# Designing an antibody Fv against a molybdopterin synthase sulfur carrier subunit

Target, the molybdopterin synthase sulfur carrier subunit from Betaproteobacteria: MPKINLRLFALLREQTGVDRESLQTSAQSVAALRAELVQRGGAWASLQESARFKAAINQTLAGEDHAIQDGDEVAFFPPVTGG

Starting Fv: VH: QVQLKQSGPGLVQPSQSLSITCTVSGFSLTSYFVHWVRQSPGKGLEWLGVITVDDFKVYNTPFTSRLSINKDNSKSQVFFKMNSLQSNDTAIYYCARVFDESDDSFGYWGQGTLVTVSA VL: DILLTQSPVILSVSPGERVSFSCRASQSIGDNLHWYQQRTNGSPRLLIKYASELVSGIPSRFSGSGSGTDFTLSINSVESEDIADYYCQQNDFFSATFGAGTKLELK

Co-folded model of the target and the binder:
């Protein structure tokens, strides 16, 4: 199974308590990974709103269909402010 | 008051690098992201990338291989560097900030830096 | 990718006339649509955010409407200082994208 490096920022980081996580996942796309993380419940459920939390793979903006590969850094971040 | 003031070159030779400094005042780089947008005759306004308060960078796909955004919080400066410029990179380059924490509209813009890549 | 199509390319009007600018999104973006004015040699200036919210300091002759895919910016009585290019922008899908603009000019 691919192993990825998850990064969270801003409110999502604050509410989940996670800024970095090494994760083994069978998710093949951003959408699949988002759905997997949402299933953790609690603060993770806010990731359902993909417009509110955009994704980047290896510092490049990534759409929902973008593939996930072993060793990727996958970030979720709000598009507007770090506040 | 919130201001973004830009510096940097106006004329660049092909395949050279572009460097622009955006100096901000009236807000902290630890509180707001800084975005970069360019405006060219061929493609109009294009979002290039962003640097977050935590120094994380996100680049638009066409620019990932040659764009680097950095900052110095203590100097209130954001640094934009793009390598391997060609003639279609001729544009006005802007740094920008969102209107406030809850908005995703660009409320504050630098004055722009005209970059002309000679043929 | 989401596309924003602005029409017309050029609006030619006399002072005091009402004008409307159209922006159409290729997919529904709710109300996540912003309008900017750009005068010659100037930076973009935010006028309307979230389709209809007038930004503080912008003259009340400007207004915005629409949701989903069809959006309108209006100036109810054009003044000479309104001569500029006008752009719509969304940030709901993928990356921020901008329309190609509509030029407002005087007859």
């Amino acid at each position: 199974m691919p192993k990825i490096n998850l990064r969270l920022f801003a409110l999502l980081r604050e509410q989940t308590g996670v800024d970095r996580e090494s994760l083994q996942t069978s998710a093949q796309s951003v959408a699949a990974l988002r759905a997997e993380l949402v299933q953790r419940g609690g603060a993770w459920a806010s990731l359902q709103e993909s417009a509110r939390f955009k994704a980047a793979i290896n510092q490049t903006l990534a759409g929902e269909d973008h593939a996930i590969q072993d060793g990727d850094e996958v970030a979720f971040f709000p598009p507007v402010t770090g506040g | 008051q919130v201001q973004l003031k830009q510096s940097g070159p106006g004329l660049v030779q092909p395949s050279q690098s572009l460097s622009i400094t955006c100096t901000v005042s009236g807000f902290s780089l630890t509180s707001y992201f800084v975005h970069w947008v360019r405006q060219s005759p061929g493609k109009g306004l294009e979002w290039l990338g962003v640097i977050t308060v935590d120094d994380f960078k996100v680049y638009n796909t066409p620019f990932t291989s040659r764009l680097s955004i950095n900052k110095d919080n203590s100097k209130s400066q954001v640094f934009f560097k793009m390598n391997s410029l060609q003639s279609n990179d001729t544009a006005i380059y802007y740094c920008a900030r969102v209107f406030d924490e809850s908005d995703d509209s660009f409320g504050y813009w630098g004055q722009g830096t005209l970059v002309t890549v000679s043929a | 990718d989401i596309l924003l199509t602005q029409s017309p390319v050029i609006l030619s009007v006399s002072p005091g006339e009402r004008v409307s600018f159209s922006c159409r999104a290729s997919q529904s973006i709710g109300d996540n649509l912003h309008w900017y004015q750009q005068r010659t040699n100037g930076s973009p200036r935010l006028l309307i955010k979230y389709a209809s919210e007038l930004v503080s300091g912008i003259p009340s002759r400007f207004s915005g409407s629409g949701s989903g895919t069809d959006f309108t910016l209006s100036i109810n009585s054009v003044e000479s200082e309104d001569i500029a290019d006008y752009y719509c922008q969304q940030n709901d899908f993928f990356s921020a994208t901008f329309g190609a603009g509509t030029k407002l000019e005087l007859k």

The target site has a nonpolar surface formed by Phe9, Ala56, Leu61, Ala75 and Phe77. Charged Arg7, Arg13, Lys54 and Glu73 accompany it, along with a loop spanning Gln59 to Leu61 and a tail from Pro78 to Gly83.

All structures and binding outcomes here are computed predictions rather than measurements. Numbering is sequential along each chain, and each candidate is compared with the parent, the best design so far.

## 1. Heavy-chain Tyr59→Asp

Is heavy-chain Tyr59→Asp harmful or helpful? Harmful, the prediction says, so the parent stays. The backbone of this CDR-H2 tyrosine hydrogen-bonds to the backbones of target Gln59 and Leu61. Aspartate could in principle do likewise, yet the candidate has no reliable bound structure. The ring may help position this segment.

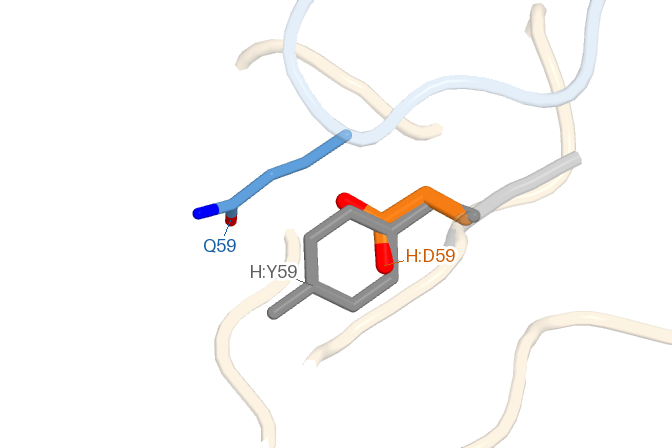
Heavy-chain Tyr59→Asp beside target Gln59, with the old side chain gray, the new one orange and the target blue. Only one of the repeated predictions is pictured each time, with dashes for its possible hydrogen bonds; some don't hold up in repeat predictions, and the text doesn't count them.

## 2. Heavy-chain Glu101→Leu

How does heavy-chain Glu101→Leu affect the bound state? It is predicted to destabilise it, and the mutation is dropped. In CDR-H3, Glu101 only grazes target Val80 and Thr81, and the leucine candidate cannot be placed with confidence. Such faint contacts do not explain the loss.

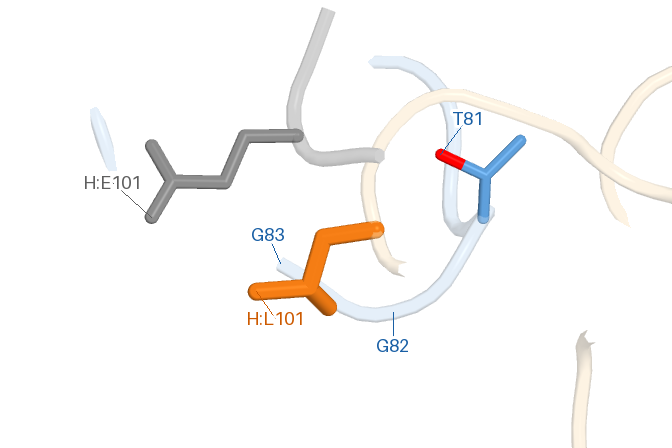
Heavy-chain Glu101→Leu with target Thr81, Gly82 and Gly83.

## 3. Heavy-chain Lys57→Gly

Does heavy-chain Lys57→Gly sacrifice binding strength? No, predicted strength improves, and this candidate becomes the parent. The CDR-H2 lysine hardly reaches target Gln59, whereas glycine hydrogen-bonds to it through the backbone. Heavy-chain Thr52 also gains packing against target Phe77, and heavy-chain Asp54 bonds to the backbone of target Ala10. Glycine's flexibility may let the loop settle closer.

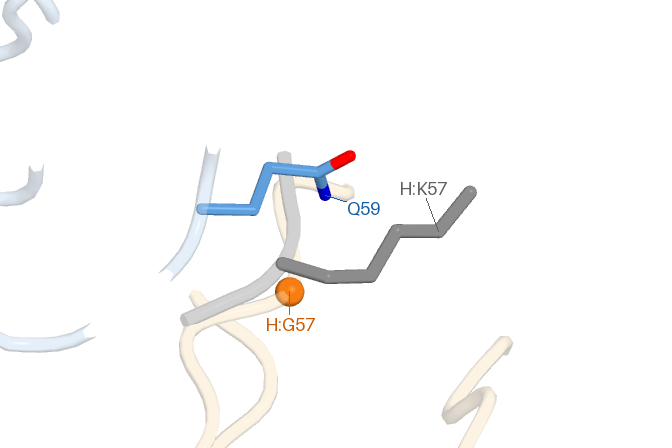
Heavy-chain Lys57→Gly with target Gln59.

## 4. Light-chain Phe94→Ile

Imagine the parent with only light-chain Phe94→Ile changed: how would its affinity compare? It is predicted to be higher, and the mutation is kept. In CDR-L3, phenylalanine rests against target Lys54, Leu61 and Phe77, while isoleucine meets Leu61 and Gly63. The contacts just gained by heavy-chain Thr52 and Asp54 disappear. A smaller hydrophobic side chain may fit more easily, though the contacts alone do not explain the gain.

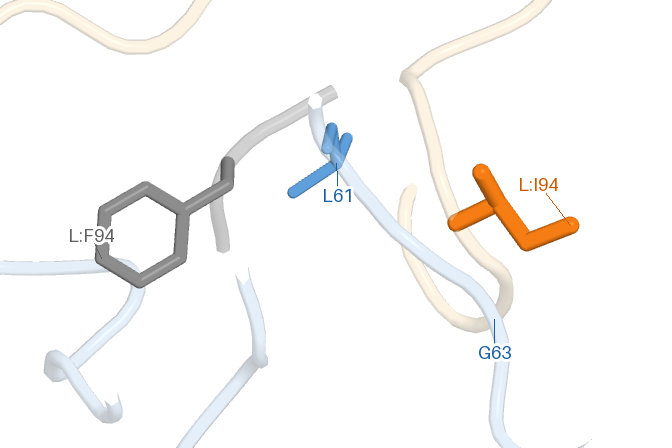
Light-chain Phe94→Ile with target Leu61 and Gly63, the old binder overlaid on the new pose.

## 5. Heavy-chain Asp54→Ser

Does heavy-chain Asp54→Ser help or harm? It harms predicted binding greatly, so aspartate stays. Both residues lie against target Phe9 from CDR-H2, but neutral serine loses the salt bridge to Arg13 in a target helix. Heavy-chain Ser31 also loses its backbone hydrogen bond to target Thr81, and heavy-chain Phe33 its contact with target Val80. The missing charge pair is the likeliest cause.

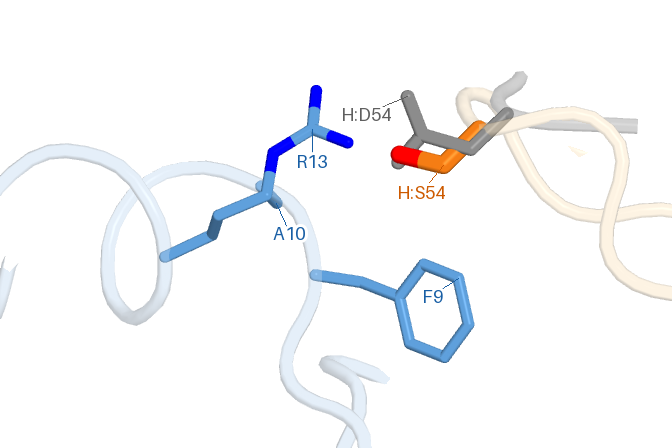
Heavy-chain Asp54→Ser with target Phe9, Ala10 and Arg13.

## 6. Heavy-chain Phe56→Gln

What does heavy-chain Phe56→Gln do to the bound state? The modelled complex is strongly destabilised, and the parent stands. The CDR-H2 ring contacts target Arg7, Phe9, Gln59 and Ala75, of which glutamine keeps only Phe9 and Gln59. Contacts shift elsewhere too: light-chain Asp92 gains a salt bridge to target Lys54, while heavy-chain Phe33 leaves target Pro79. A flexible amide probably cannot replace the ring's broad packing surface.

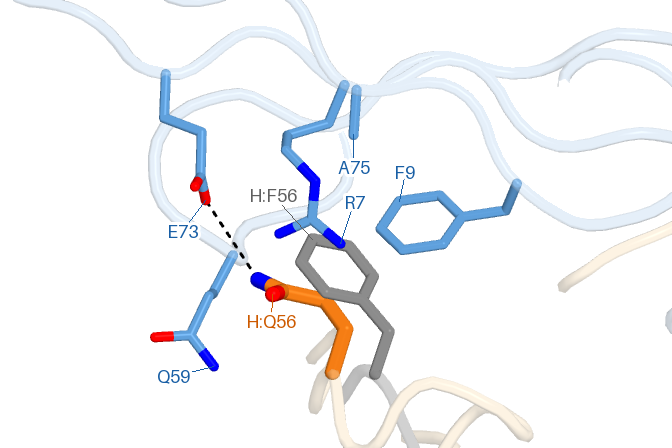
Heavy-chain Phe56→Gln with target Arg7, Phe9, Gln59, Glu73 and Ala75.

## 7. Heavy-chain Phe56→Asp

Does heavy-chain Phe56→Asp cost binding strength? Yes, predicted strength falls sharply, and phenylalanine remains. No dependable bound arrangement emerges. Aspartate presumably forfeits the ring's packing, as glutamine does, and may also bring an unwelcome negative charge near target Glu73.

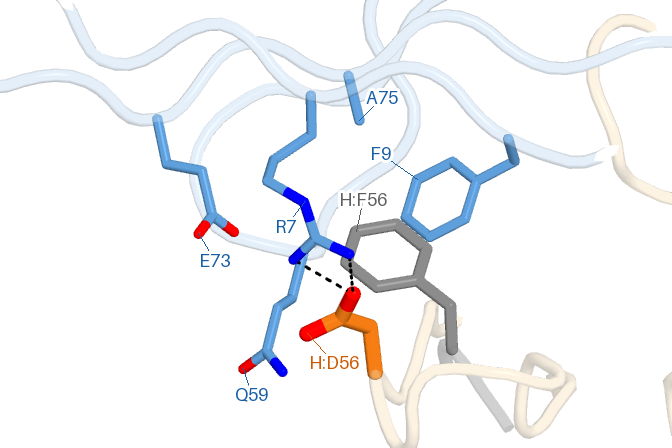
Heavy-chain Phe56→Asp with target Arg7, Phe9, Gln59, Glu73 and Ala75.

## 8. Heavy-chain Val58→Asn

Suppose a candidate differs only by heavy-chain Val58→Asn: how does its affinity compare? Expected affinity is far lower, so it is discarded. This CDR-H2 valine nestles against target Ala56, Leu61 and Phe77, all nonpolar. The candidate's placement is uncertain, but burying an amide here would probably strip away its water without offering replacement hydrogen bonds.

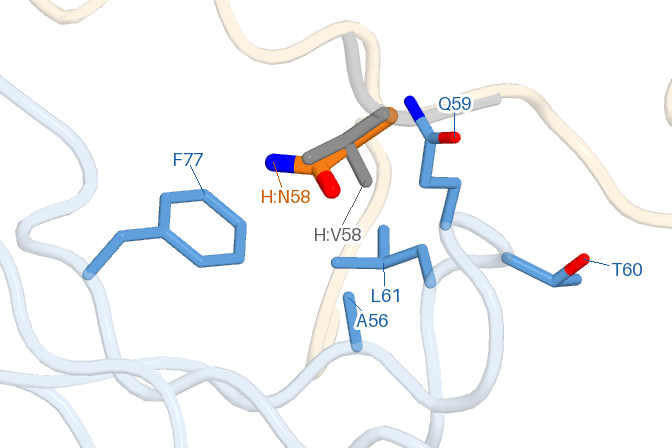
Heavy-chain Val58→Asn overlaid on the parent's pose, with target Ala56, Gln59, Thr60, Leu61 and Phe77.

## 9. Heavy-chain Ser102→Tyr

Is heavy-chain Ser102→Tyr harmful or helpful? Helpful, by prediction, and it is carried forward. Neither residue makes lasting contact with the target from this CDR-H3 position, so the contacts leave the gain unexplained.

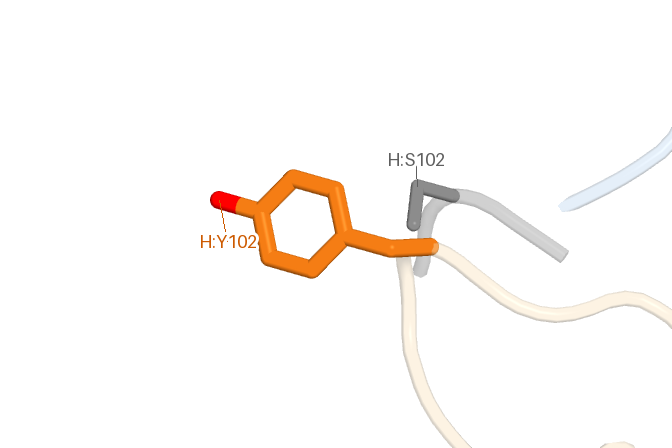
Heavy-chain Ser102→Tyr, with no target residue near enough to draw.

## 10. Heavy-chain Phe33→Tyr

How does the bound state respond to heavy-chain Phe33→Tyr? It is predicted to be stabilised, giving a new parent. In CDR-H1, phenylalanine leans on target Val80 and Thr81. Tyrosine lies along target Pro78, Pro79 and Val80 and hydrogen-bonds to the Pro78 backbone. Its hydroxyl plausibly anchors the tail by pairing with a backbone carbonyl.

Elsewhere, heavy-chain Phe56 gains contact with target Ala56, light-chain Phe93 meets target Pro79, and light-chain Asp92 forms a salt bridge with target Lys54.

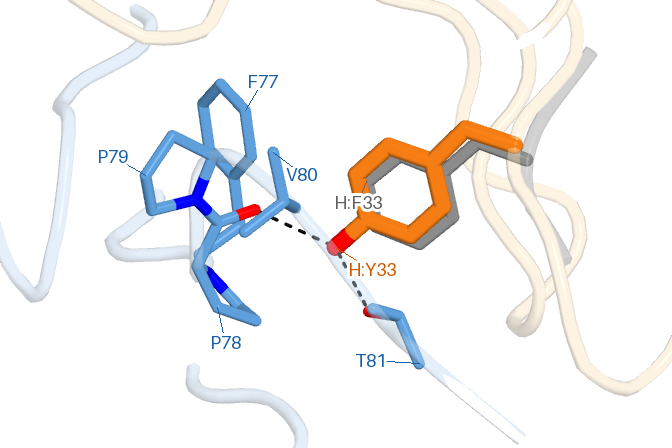
Heavy-chain Phe33→Tyr with target Phe77 through Thr81.

## 11. Heavy-chain Asp54→Glu

Does heavy-chain Asp54→Glu give up binding strength? No, computed strength is about the same, and the parent is retained. Glutamate preserves the contact with target Phe9 and the salt bridge to Arg13, adding a hydrogen bond to the Ala10 backbone. Light-chain Asp92 loses its bridge to target Lys54. Set beside the serine result, this suggests that charge matters more than length here.

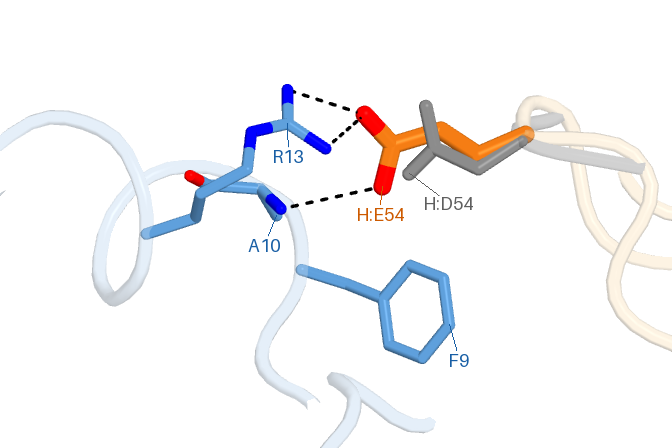
Heavy-chain Asp54→Glu with target Phe9, Ala10 and Arg13.

## 12. Heavy-chain Glu101→Leu

Picture heavy-chain Glu101→Leu on the current parent: how would affinity compare? Predicted affinity is roughly unchanged, and glutamate stays. Glu101 now rests against target Gly82, while leucine only brushes target Val80 and Thr81. The same mutation is unfavorable in the starting design, so its effect appears to depend on the rest of the binder.

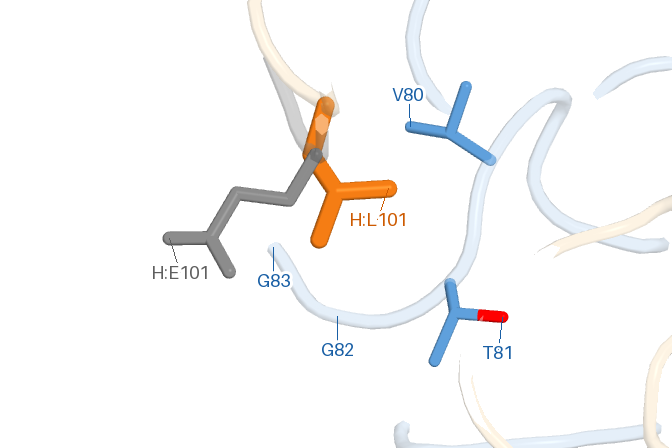
Heavy-chain Glu101→Leu with target Val80 through Gly83.

## 13. Light-chain Ile94→Leu

Does light-chain Ile94→Leu help or harm? Neither, as modelled, so isoleucine remains. In this parent it contacts target Leu61, Phe77 and Pro79, and leucine does the same. This nonpolar patch seems indifferent to where the side chain branches.

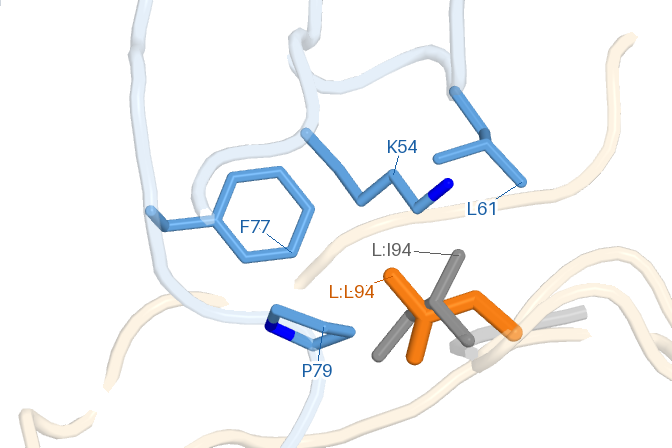
Light-chain Ile94→Leu with target Lys54, Leu61, Phe77 and Pro79.

## 14. Heavy-chain Ser31→Arg

What is the impact of heavy-chain Ser31→Arg on the bound state? Its predicted stability is essentially unaltered, and the mutation is not kept. The CDR-H1 serine skims target Thr81, while arginine makes a backbone hydrogen bond to it. The long, charged side chain seems to find no partner of its own.

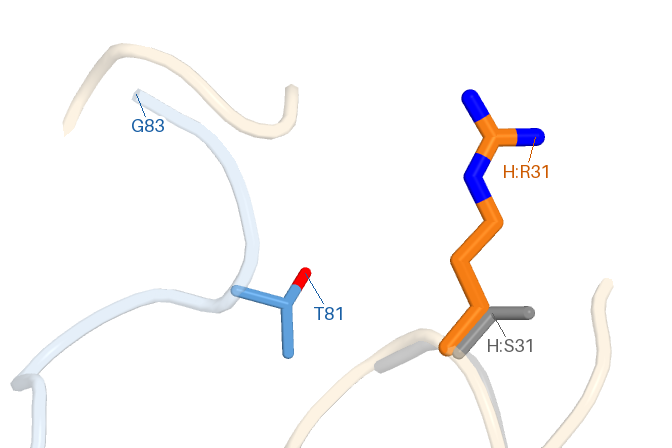
Heavy-chain Ser31→Arg with target Thr81 and Gly83.

## 15. Heavy-chain Tyr32→Asn

Does heavy-chain Tyr32→Asn sacrifice binding strength? No, modelled strength is preserved, and the parent stays. Both residues make only glancing contact with target Thr81, so this CDR-H1 ring probably contributes little to the interface.

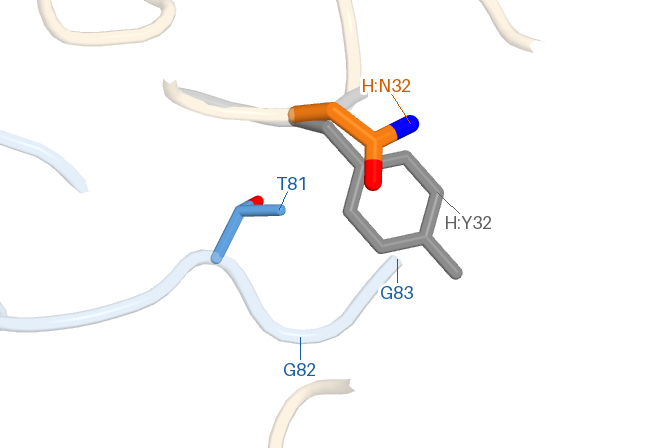
Heavy-chain Tyr32→Asn with target Thr81, Gly82 and Gly83.

## 16. Heavy-chain Tyr32→His

If heavy-chain Tyr32→His is the only difference, how does affinity compare? It is expected to be comparable, and tyrosine is retained. Histidine packs against target Gly83, where tyrosine merely approaches Thr81. Touching a terminal, probably mobile glycine may be worth little.

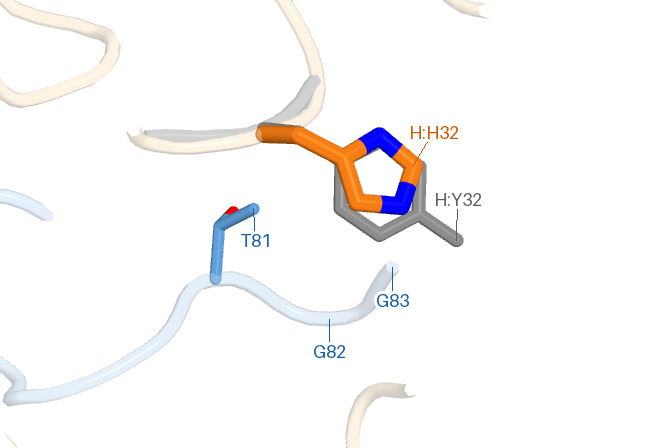
Heavy-chain Tyr32→His with target Thr81, Gly82 and Gly83.

## 17. Heavy-chain Phe56→Tyr

Is heavy-chain Phe56→Tyr harmful or helpful? Neither, according to the prediction, so the parent stands. Tyrosine keeps the contacts with target Arg7, Phe9, Gln59 and Ala75, loses Ala56, and adds packing and a hydrogen bond with Glu73. The ring appears to be what matters, and the new bond may only repay the cost of displacing water.

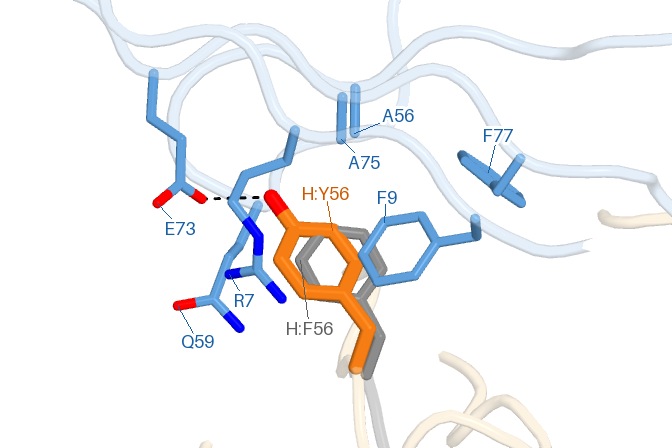
Heavy-chain Phe56→Tyr with target Arg7, Phe9, Ala56, Gln59, Glu73, Ala75 and Phe77.

## The best design

Candidate 10 is best overall, combining heavy-chain Phe33→Tyr, Lys57→Gly and Ser102→Tyr with light-chain Phe94→Ile. It is predicted to bind far better than the starting Fv, and its interface is modelled with confidence.

Final sequence: VH: QVQLKQSGPGLVQPSQSLSITCTVSGFSLTSYYVHWVRQSPGKGLEWLGVITVDDFGVYNTPFTSRLSINKDNSKSQVFFKMNSLQSNDTAIYYCARVFDEYDDSFGYWGQGTLVTVSA VL: DILLTQSPVILSVSPGERVSFSCRASQSIGDNLHWYQQRTNGSPRLLIKYASELVSGIPSRFSGSGSGTDFTLSINSVESEDIADYYCQQNDFISATFGAGTKLELK

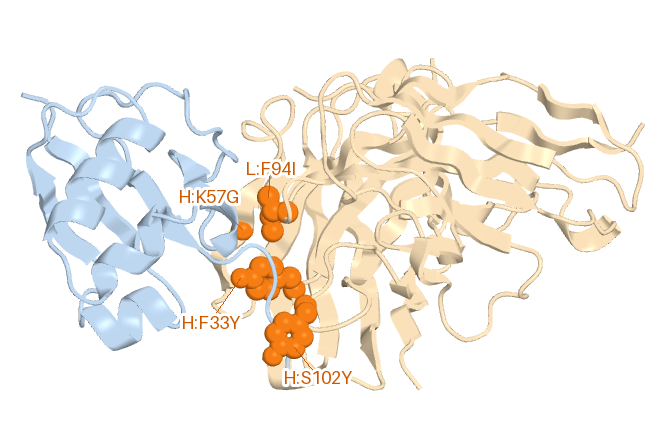
The final complex, with the target pale blue, the binder pale orange and the changed side chains as orange spheres.

## What this target wants

The predictions favor an interface centred on CDR-H2. In the heavy chain, that means an acid at 54 for target Arg13, an aromatic ring at 56 against target Phe9 and Ala75, and glycine at 57. Nonpolar valine at 58 suits target Ala56, Leu61 and Phe77, while tyrosine is preferred to aspartate at heavy-chain 59, where the backbones pair.

Around this core, they favor heavy-chain Tyr33 bonding to the target's tail, isoleucine or leucine at light-chain 94, and, for unclear reasons, heavy-chain Tyr102. Heavy-chain positions 31 and 32 tolerate the mutations tried, while 101 depends on context. The changes to avoid most, given their large predicted losses, are removing the charge at heavy-chain 54 and putting small polar or acidic side chains in place of heavy-chain Phe56, or an amide in place of heavy-chain Val58.